# Editing a nanobody against L-threonylcarbamoyladenylate synthase

The target is L-threonylcarbamoyladenylate synthase from Desulfomicrobiaceae, an enzyme involved in tRNA modification. The site is a mostly helical surface where nonpolar side chains lie among charged ones.

Target sequence: MQWDSVDQAVAWLRRGGCVVYPTETLYALGCLATEVHACAMVTRRNSRPEGKPFPLIVSGWEMVQEFFLLPEAARALAHAFWPGPLTMVLACRQALAPETMDAQGRAAVRMTPHPVAAALCLGCGGPLVATSANVSGEPAPARPEEVDRAVLGEDIPLVSARPWPTGGKPSTIVVVEHGAIRVLREGAVPRAQLAVWGDVV

Starting binder, a 119-residue nanobody: QVQLVESGGGLVQPGGSLRLSCAASGSISTLFRVGWYRQAPGEQRESVASMYYGGVTEYADSVKGRFTISRDNAKNTVALQMNSLKPEDTAVYYCHAILTRYGTSTDYWGQGTQVTVSS

The predicted pose of the binder on its target:
């Protein structure tokens, strides 16, 4: 089933539903990060290795401040790249579903520049899970027809509103600690661009 | 708190154009949804055009291709350009906004402006 209304998708997400939705890079499978049952369903559909938290998106700076701790050392980097495909590992101010936090209670968070993803996030009032909408081992989708029916099943709607993802690499994941930028995954933001803002390790 | 004030309504011939404007008392750049509803006599209020946070727009099928919603974040205004107007577009048009903060949504409505399309 396909939906092109942001309001419809927000209502579904607020009731604990899961959706496949467009981001700036690829289609994501997600739900509200505070919805324990929804996050468990995402895990079942997206066979993710245990111990790695689902990446999250936020809609803006108010949501960053409400849900996460942005340390002073990371602030310049966040302002340089957000909104954008840079994911930062940050401590949480609030309890989120277990699948979204690491062993230290931190989450992998980015401020999405994608208008549909950002509207969904703001309308729901909390961070959204944004894991790739693909069967493990297959390419992550950038067009609605590329989203595997095995991911959707009969119960997960596809938000097909435009713009669609541009494709390419997933977000880059970093953590800022001890005055350095530790790259956990190099993606859409290359190490060279990060090096302008500090020591990259 | 958001206050909304509409302007630009009036009488126009079929096929004509009008531009509605809505001035907001607070920042519109952080609102979840801004837009326009209309209500004809004896009918329910219906959504005409909406713009969501991030710029995604939606239109009622009856106005697609004829109406365009836009915003100016610096002036805190939302506009509705209405072209190729038809008698069926006759209604009171209301500016509408939804603020969502901390998981709570609040609706704000303007007082309305009359649009009449008649020979």
């Amino acid at each position: 089933m396909q939906w092109d209304s942001v309001d419809q998708a927000v209502a579904w997400l607020r009731r604990g539903g899961c959706v496949v939705y467009p981001t700036e890079t690829l289609y994501a499978l997600g739900c509200l990060a505070t919805e324990v049952h929804a996050c468990a369903m995402v895990t079942r559909r997206n066979s993710r290795p245990e111990g790695k938290p689902f990446p999250l998106i936020v809609s803006g700076w108010e949501m960053v401040q409400e849900f996460f701790l942005l340390p002073e050392a990371a602030r310049a980097l966040a302002h340089a790249f957000w909104p954008g495909p840079l994911t930062m590992v940050l401590a949480c101010r609030q309890a989120l579903a277990p699948e979204t936090m690491d062993a230290q209670g931190r989450a992998a968070v980015r401020m999405t520049p994608h208008p549909v993803a950002a509207a969904l996030c703001l309308g729901c009032g909390g961070p959204l899970v944004a894991t790739s909408a693909n069967v493990s081992g297959e390419p992550a989708p950038a067009r609605p027809e590329e989203v595997d029916r095995a991911v959707l099943g009969e119960d997960i709607p596809l938000v097909s509103a435009r713009p669609w993802p541009t494709g390419g690499k997933p977000s880059t994941i970093v953590v800022v600690e001890h005055g350095a930028i530790r790259v956990l995954r190099e993606g859409a933001v290359p190490r060279a661009q990060l090096a302008v803002w500090g020591d990259v390790v | 708190q958001v206050q909304l004030v509409e302007s630009g309504g009036g009488l126009v011939q079929p096929g004509g154009s009008l531009r509605l404007s809505c001035a907001a008392s607070g920042s519109i750049s952080t609102l979840f949804r801004v837009g326009w509803y209309r209500q004809a006599p004896g009918e329910q209020r219906e959504s005409v055009a909406s713009m969501y946070y991030g710029g995604v727009t939606e239109y009622a099928d009856s106005v697609k291709g004829r109406f365009t919603i836009s915003r100016d974040n610096a002036k805190n205004t939302v506009a509705l350009q209405m072209n190729s107007l038809k008698p069926e577009d006759t209604a009171v048009y209301y500016c509408h906004a939804i603020l969502t903060r901390y998981g709570t949504s609040t609706d704000y409505w303007g007082q309305g402006t009359q649009v009449t399309v008649s020979s």

All structures and outcomes here are computed predictions, and real binding may differ. Residues are numbered sequentially along each chain, not by an antibody scheme. Each step edits the binding loops (CDR1, CDR2 and CDR3) of the parent, the best design so far.

## Step 1: p.Phe32Tyr and p.Arg33Lys

Does pairing p.Phe32Tyr with p.Arg33Lys improve predicted binding?

Yes, greatly, and this becomes the parent. In CDR1, Tyr32 keeps phenylalanine's contacts with target Val6, Val10, Leu122 and Gly123 and adds a hydrogen bond to Asp7. Lys33 preserves arginine's salt bridge to that aspartate and also rests against it. This step cannot divide the credit.

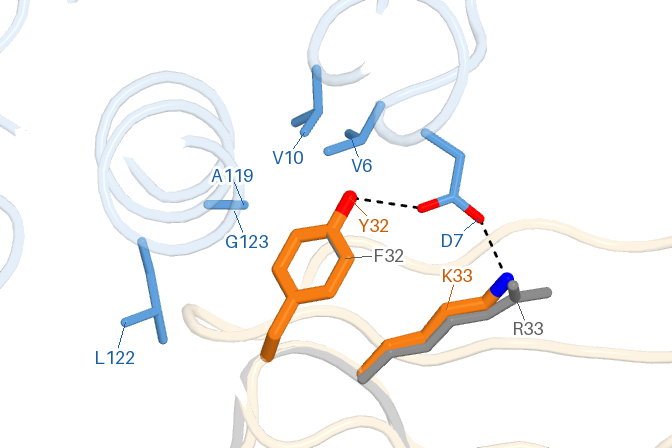
The p.Phe32Tyr and p.Arg33Lys edits near target Val6, Asp7 and Leu122, with old side chains gray, new ones orange and target residues blue. Each close-up shows one of several predicted models, with close polar atoms joined by dashes; only those that persist from model to model count as bonds in the text.

## Step 2: p.Tyr32Asp

How would p.Tyr32Asp change engagement with the target?

Predicted engagement weakens sharply, and the binder has no reliable pose. Aspartate probably suits neither the nonpolar patch that the ring covers nor the negative charge of target Asp7.

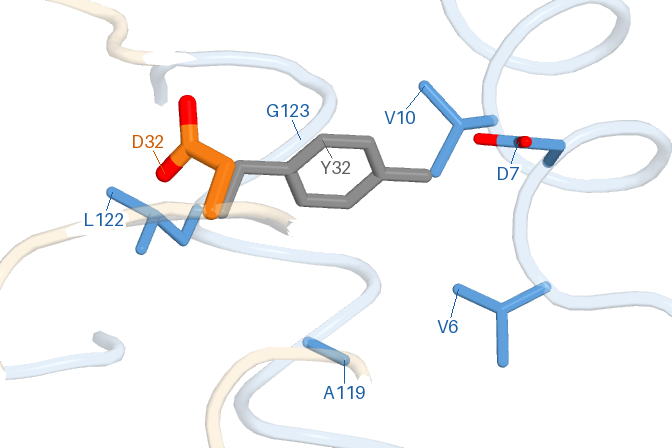
The p.Tyr32Asp variant laid onto the parent's pose, near target Asp7 and Val10.

## Step 3: p.Tyr52Leu

Is the p.Tyr52Leu variant expected to bind less well than the parent?

Yes, much weaker binding is expected. In CDR2, Tyr52 lies against target Val6 and Asp7, hydrogen-bonding to the aspartate's side chain and backbone. Leucine, lacking a hydroxyl, keeps only the Val6 contact. Elsewhere, binder Tyr32 loses target Val6, binder Arg101 loses its salt bridge to target Glu62, and binder Glu58 nears the like-charged Asp7.

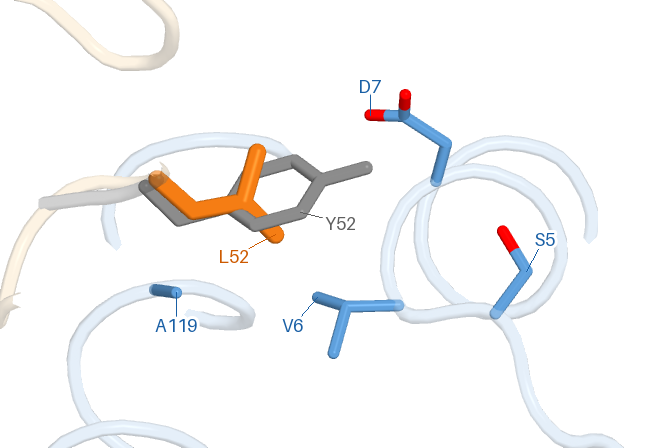
The p.Tyr52Leu edit beside target Val6 and Asp7.

## Step 4: p.Tyr32Leu

True or false: relative to the parent, p.Tyr32Leu is predicted to favor binding?

False; it is predicted to disfavor binding strongly, and no dependable pose emerges. Hydrophobicity alone seems unable to replace a broad, flat ring against target Val6, Val10 and Leu122.

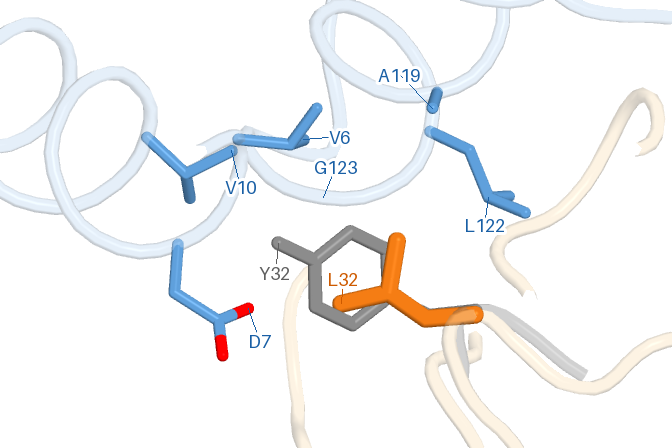
The p.Tyr32Leu edit among target Val6, Val10 and Leu122.

## Step 5: p.Tyr53Ile

How does p.Tyr53Ile alter recognition of the target?

Modelled recognition becomes much worse. Tyr53 in CDR2 touches target Ser59, Ala118, Ala119 and Leu122 and hydrogen-bonds to the Ser59 backbone. The shorter, nonpolar isoleucine reaches only Ala119 and Leu122.

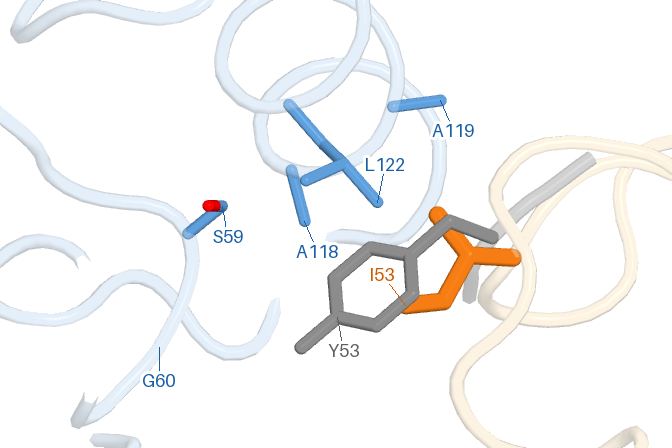
The p.Tyr53Ile edit with target Ser59, Ala119 and Leu122.

## Step 6: p.Tyr53Val

Does p.Tyr53Val improve computed binding?

No, it makes predicted binding worse. Valine also keeps target Ala119 and Leu122 while losing Ser59 and Ala118. Binder Tyr52 gains a contact with Ala119, which might explain why the setback is smaller than with isoleucine.

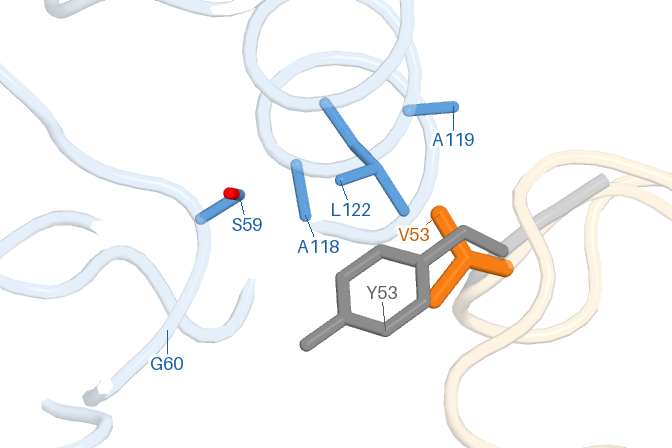
The p.Tyr53Val edit near target Ser59, Ala118 and Ala119.

## Step 7: p.Tyr53Met

How would p.Tyr53Met change the binder's engagement?

It weakens modelled engagement. Flexible methionine reaches target Ser59 and Leu122 but loses the hydrogen bond and both alanine contacts, suggesting that reach is only part of what tyrosine supplies.

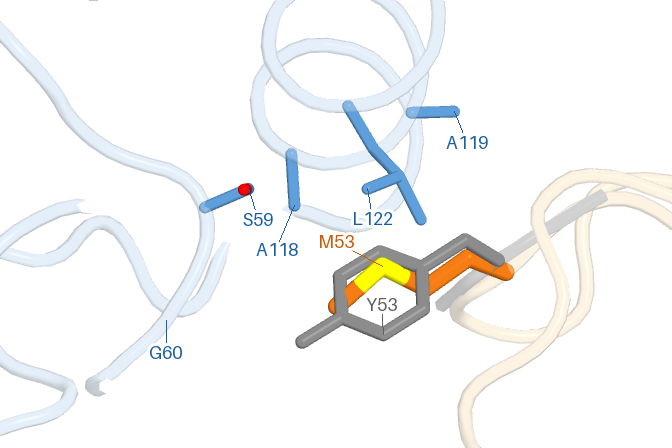
The p.Tyr53Met edit beside target Ser59 and Leu122.

## Step 8: p.Leu31Val and p.Val56Lys

Is the variant with p.Leu31Val and p.Val56Lys expected to bind less well than the parent?

Yes, weaker binding is predicted. Either residue at CDR1 position 31 merely grazes target Leu122. In CDR2, Val56 sits against target Pro115 and Val116; lysine trades Pro115 for Ala161 and a hydrogen bond to the target's Asp4 backbone. The lost nonpolar fit may matter, but neither edit is tested alone.

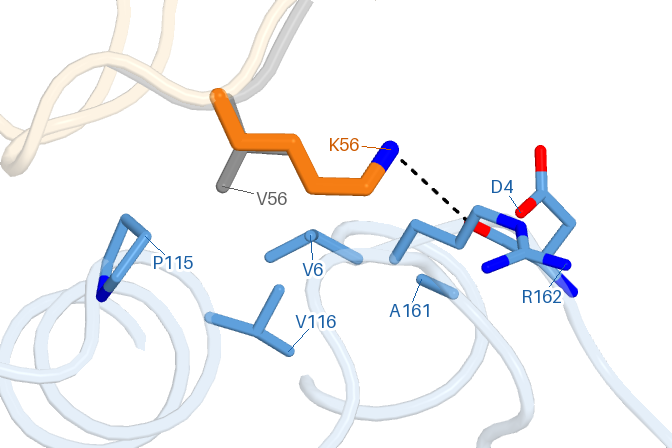
The p.Val56Lys edit with target Asp4, Pro115, Val116 and Ala161.

## Step 9: p.Val56Trp

True or false: p.Val56Trp is expected to favor binding?

False; computed binding is far worse, and the binder cannot be placed with confidence. Tryptophan may be too bulky for the space valine occupies beside target Pro115 and Val116.

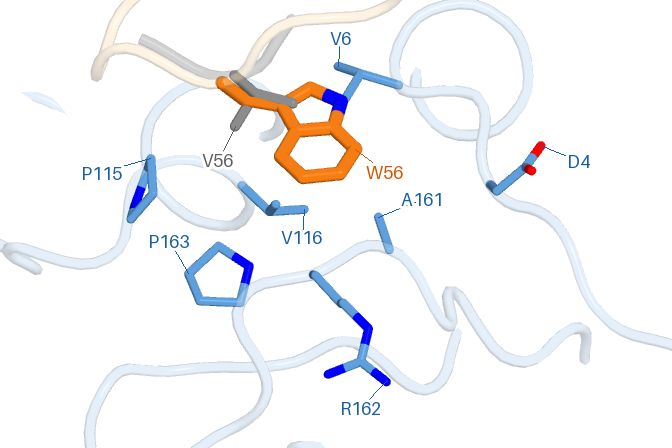
The p.Val56Trp edit near target Pro115 and Val116.

## Step 10: p.Ser105Gly

How does p.Ser105Gly alter recognition?

Predicted recognition worsens. Ser105 in CDR3 only brushes target Arg14, and glycine makes no consistent contact. So small a contact change explains little, though glycine may loosen the loop.

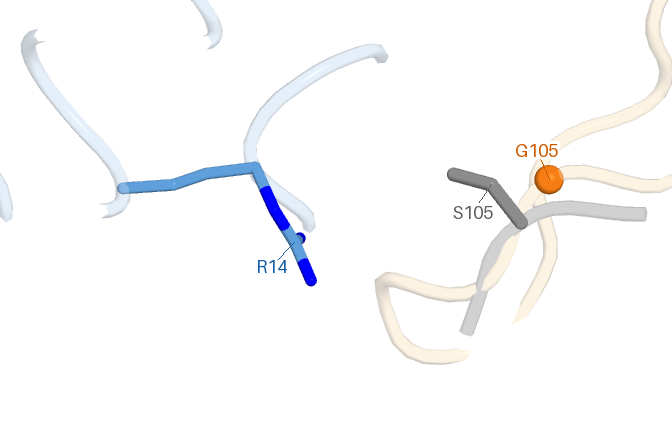
The p.Ser105Gly edit with target Arg14.

## Step 11: p.Thr100Val

Does p.Thr100Val improve modelled binding?

Yes, predicted binding improves, and the edit joins the parent. Thr100 in CDR3 skims target Arg14, Leu122 and Gly123, whereas valine settles against Gly123. Exchanging a hydroxyl for a methyl preserves the branched shape and probably suits close packing against a residue with no side chain.

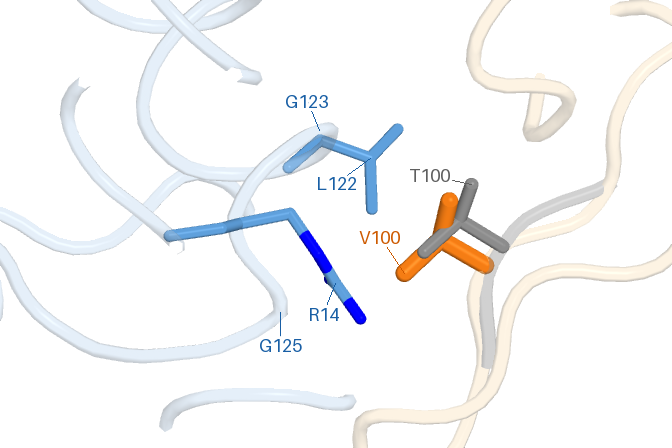
The p.Thr100Val edit beside target Arg14, Leu122 and Gly123.

## Step 12: p.Lys33Thr

How would p.Lys33Thr change engagement?

It greatly weakens predicted engagement, leaving no trustworthy pose. Short, neutral threonine cannot replace lysine's salt bridge to target Asp7, which is the likely cause.

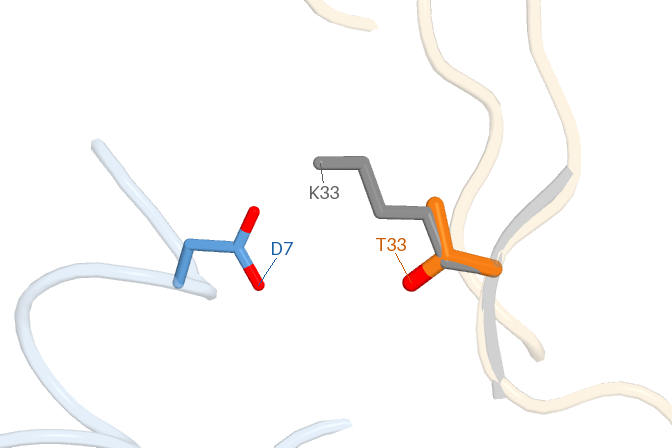
The p.Lys33Thr variant laid onto the parent's pose, beside target Asp7.

## Step 13: p.Tyr32Trp and p.Tyr102Gly

Is the variant with p.Tyr32Trp and p.Tyr102Gly predicted to bind less well?

No, comparable binding is expected, and the parent stays. Binder Trp32 keeps target Val10, Leu122 and Gly123 but loses Val6. It leans on target Asp7 and hydrogen-bonds to the Ala119 backbone instead. In CDR3, Gly102 gives up most of tyrosine's contact with target Glu66. Binder Tyr53 also loses Ala119, and binder Glu58 approaches Asp7's like charge. Another aromatic seems tolerated at position 32, although the edits could offset each other.

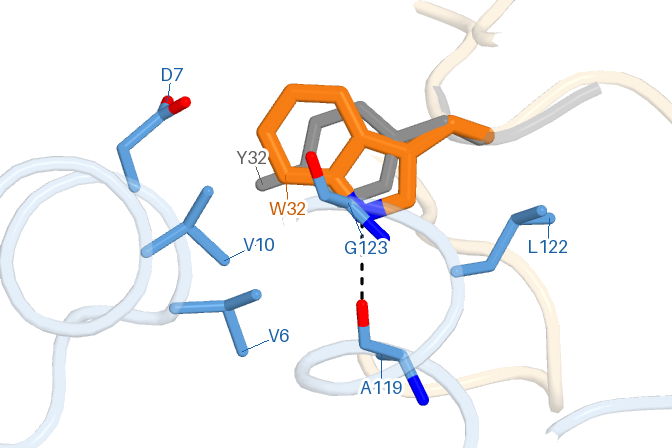
The p.Tyr32Trp edit among target Asp7, Val10 and Ala119.

## Step 14: p.Tyr32Val

True or false: p.Tyr32Val is expected to favor binding?

False; predicted binding falls steeply, with no convincing pose. Valine is probably too small to cover target Val6, Val10 and Leu122, and its side chain cannot hydrogen-bond to Asp7.

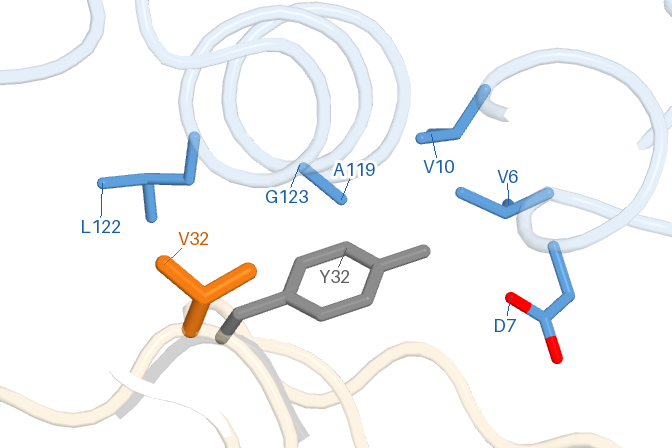
The p.Tyr32Val edit near target Val6, Asp7 and Val10.

## Step 15: p.Tyr32Phe

How does p.Tyr32Phe alter recognition?

Modelled recognition worsens. Phenylalanine retains target Val6, Val10, Leu122 and Gly123 but loses the hydrogen bond to Asp7. This reversal isolates the hydroxyl and suggests that it contributes to the gain in step 1.

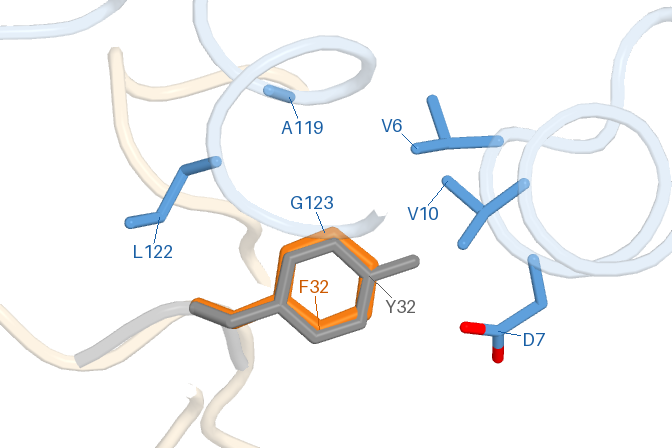
The p.Tyr32Phe edit with target Asp7, Val10 and Leu122.

## Step 16: p.Val100Leu and p.Arg101Leu

Does combining p.Val100Leu with p.Arg101Leu improve computed binding?

No, predicted binding is much worse, and the pose is uncertain. In CDR3, Leu100 may crowd target Gly123, while Leu101 cannot form arginine's salt bridge to target Glu62. Either or both could be responsible.

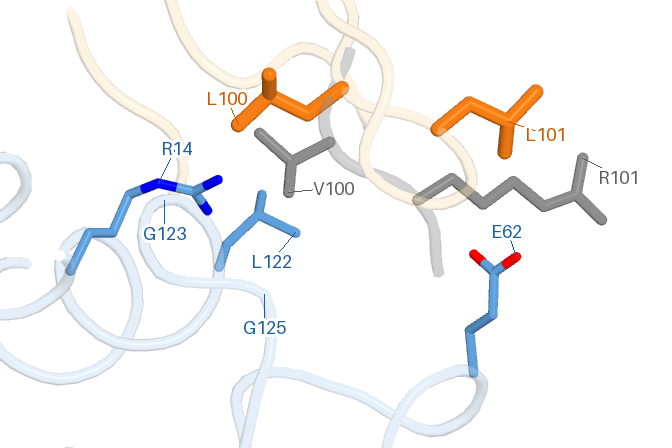
The p.Val100Leu and p.Arg101Leu edits near target Glu62 and Gly123.

## Step 17: p.Val100Gly and p.Tyr102Leu

How would p.Val100Gly with p.Tyr102Leu change engagement?

Computed engagement is far weaker, without a reliable pose. The edits remove the valine that meets target Gly123 and the ring that lies against target Glu66. Lost packing and a floppier CDR3 are plausible causes, but the effects cannot be separated.

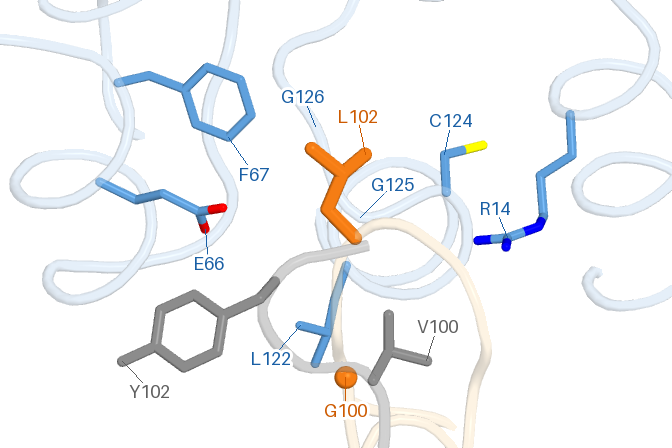
The p.Val100Gly and p.Tyr102Leu variant laid onto the parent's pose, near target Glu66 and Leu122.

## Step 18: p.Gly54Leu

Is the p.Gly54Leu variant expected to bind less well than the parent?

No, better binding is predicted, and the edit is kept. Gly54 in CDR2 hardly reaches target Pro115, whereas leucine rests on both Pro115 and Ala118, probably burying nonpolar surface that glycine leaves open.

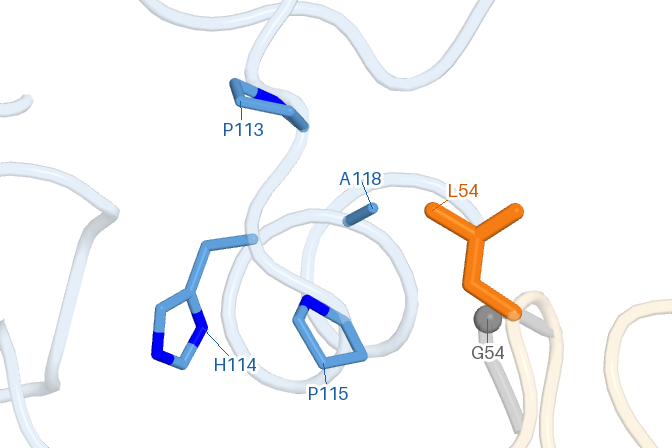
The p.Gly54Leu edit beside target Pro115 and Ala118.

## The resulting design

The best design overall carries p.Phe32Tyr, p.Arg33Lys, p.Gly54Leu and p.Thr100Val. It is predicted to bind far better than the starting nanobody, with a confidently modelled interface.

Final sequence: QVQLVESGGGLVQPGGSLRLSCAASGSISTLYKVGWYRQAPGEQRESVASMYYLGVTEYADSVKGRFTISRDNAKNTVALQMNSLKPEDTAVYYCHAILVRYGTSTDYWGQGTQVTVSS

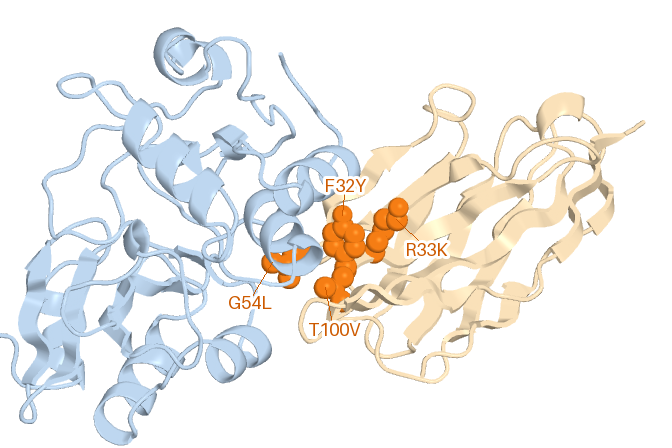
The final complex, with the target pale blue, the binder pale orange and side chains that differ from the start as orange spheres.

## What does this target want from a binder?

The predictions favor surrounding target Asp7 with hydrogen bonds from binder Tyr32 and Tyr52 and a positive charge at position 33, where lysine is never compared with arginine in isolation. Binder position 32 calls for an aromatic ring, with tyrosine ahead of phenylalanine and tryptophan a possible alternative. Binder Tyr53, spanning target Ser59 and Leu122, outperforms every replacement tried.

Around this core, the predictions favor modest nonpolar side chains: binder Leu54 and Val56 by target Pro115, and binder Val100 against target Gly123. Binder Arg101 and Tyr102 meet target Glu62 and Glu66, though their individual value is untested.

The changes predicted to be worth avoiding are aliphatic replacements for binder tyrosines 32, 52 and 53, aspartate at 32, loss of the charge at 33, tryptophan's bulk at 56 and glycine at 105.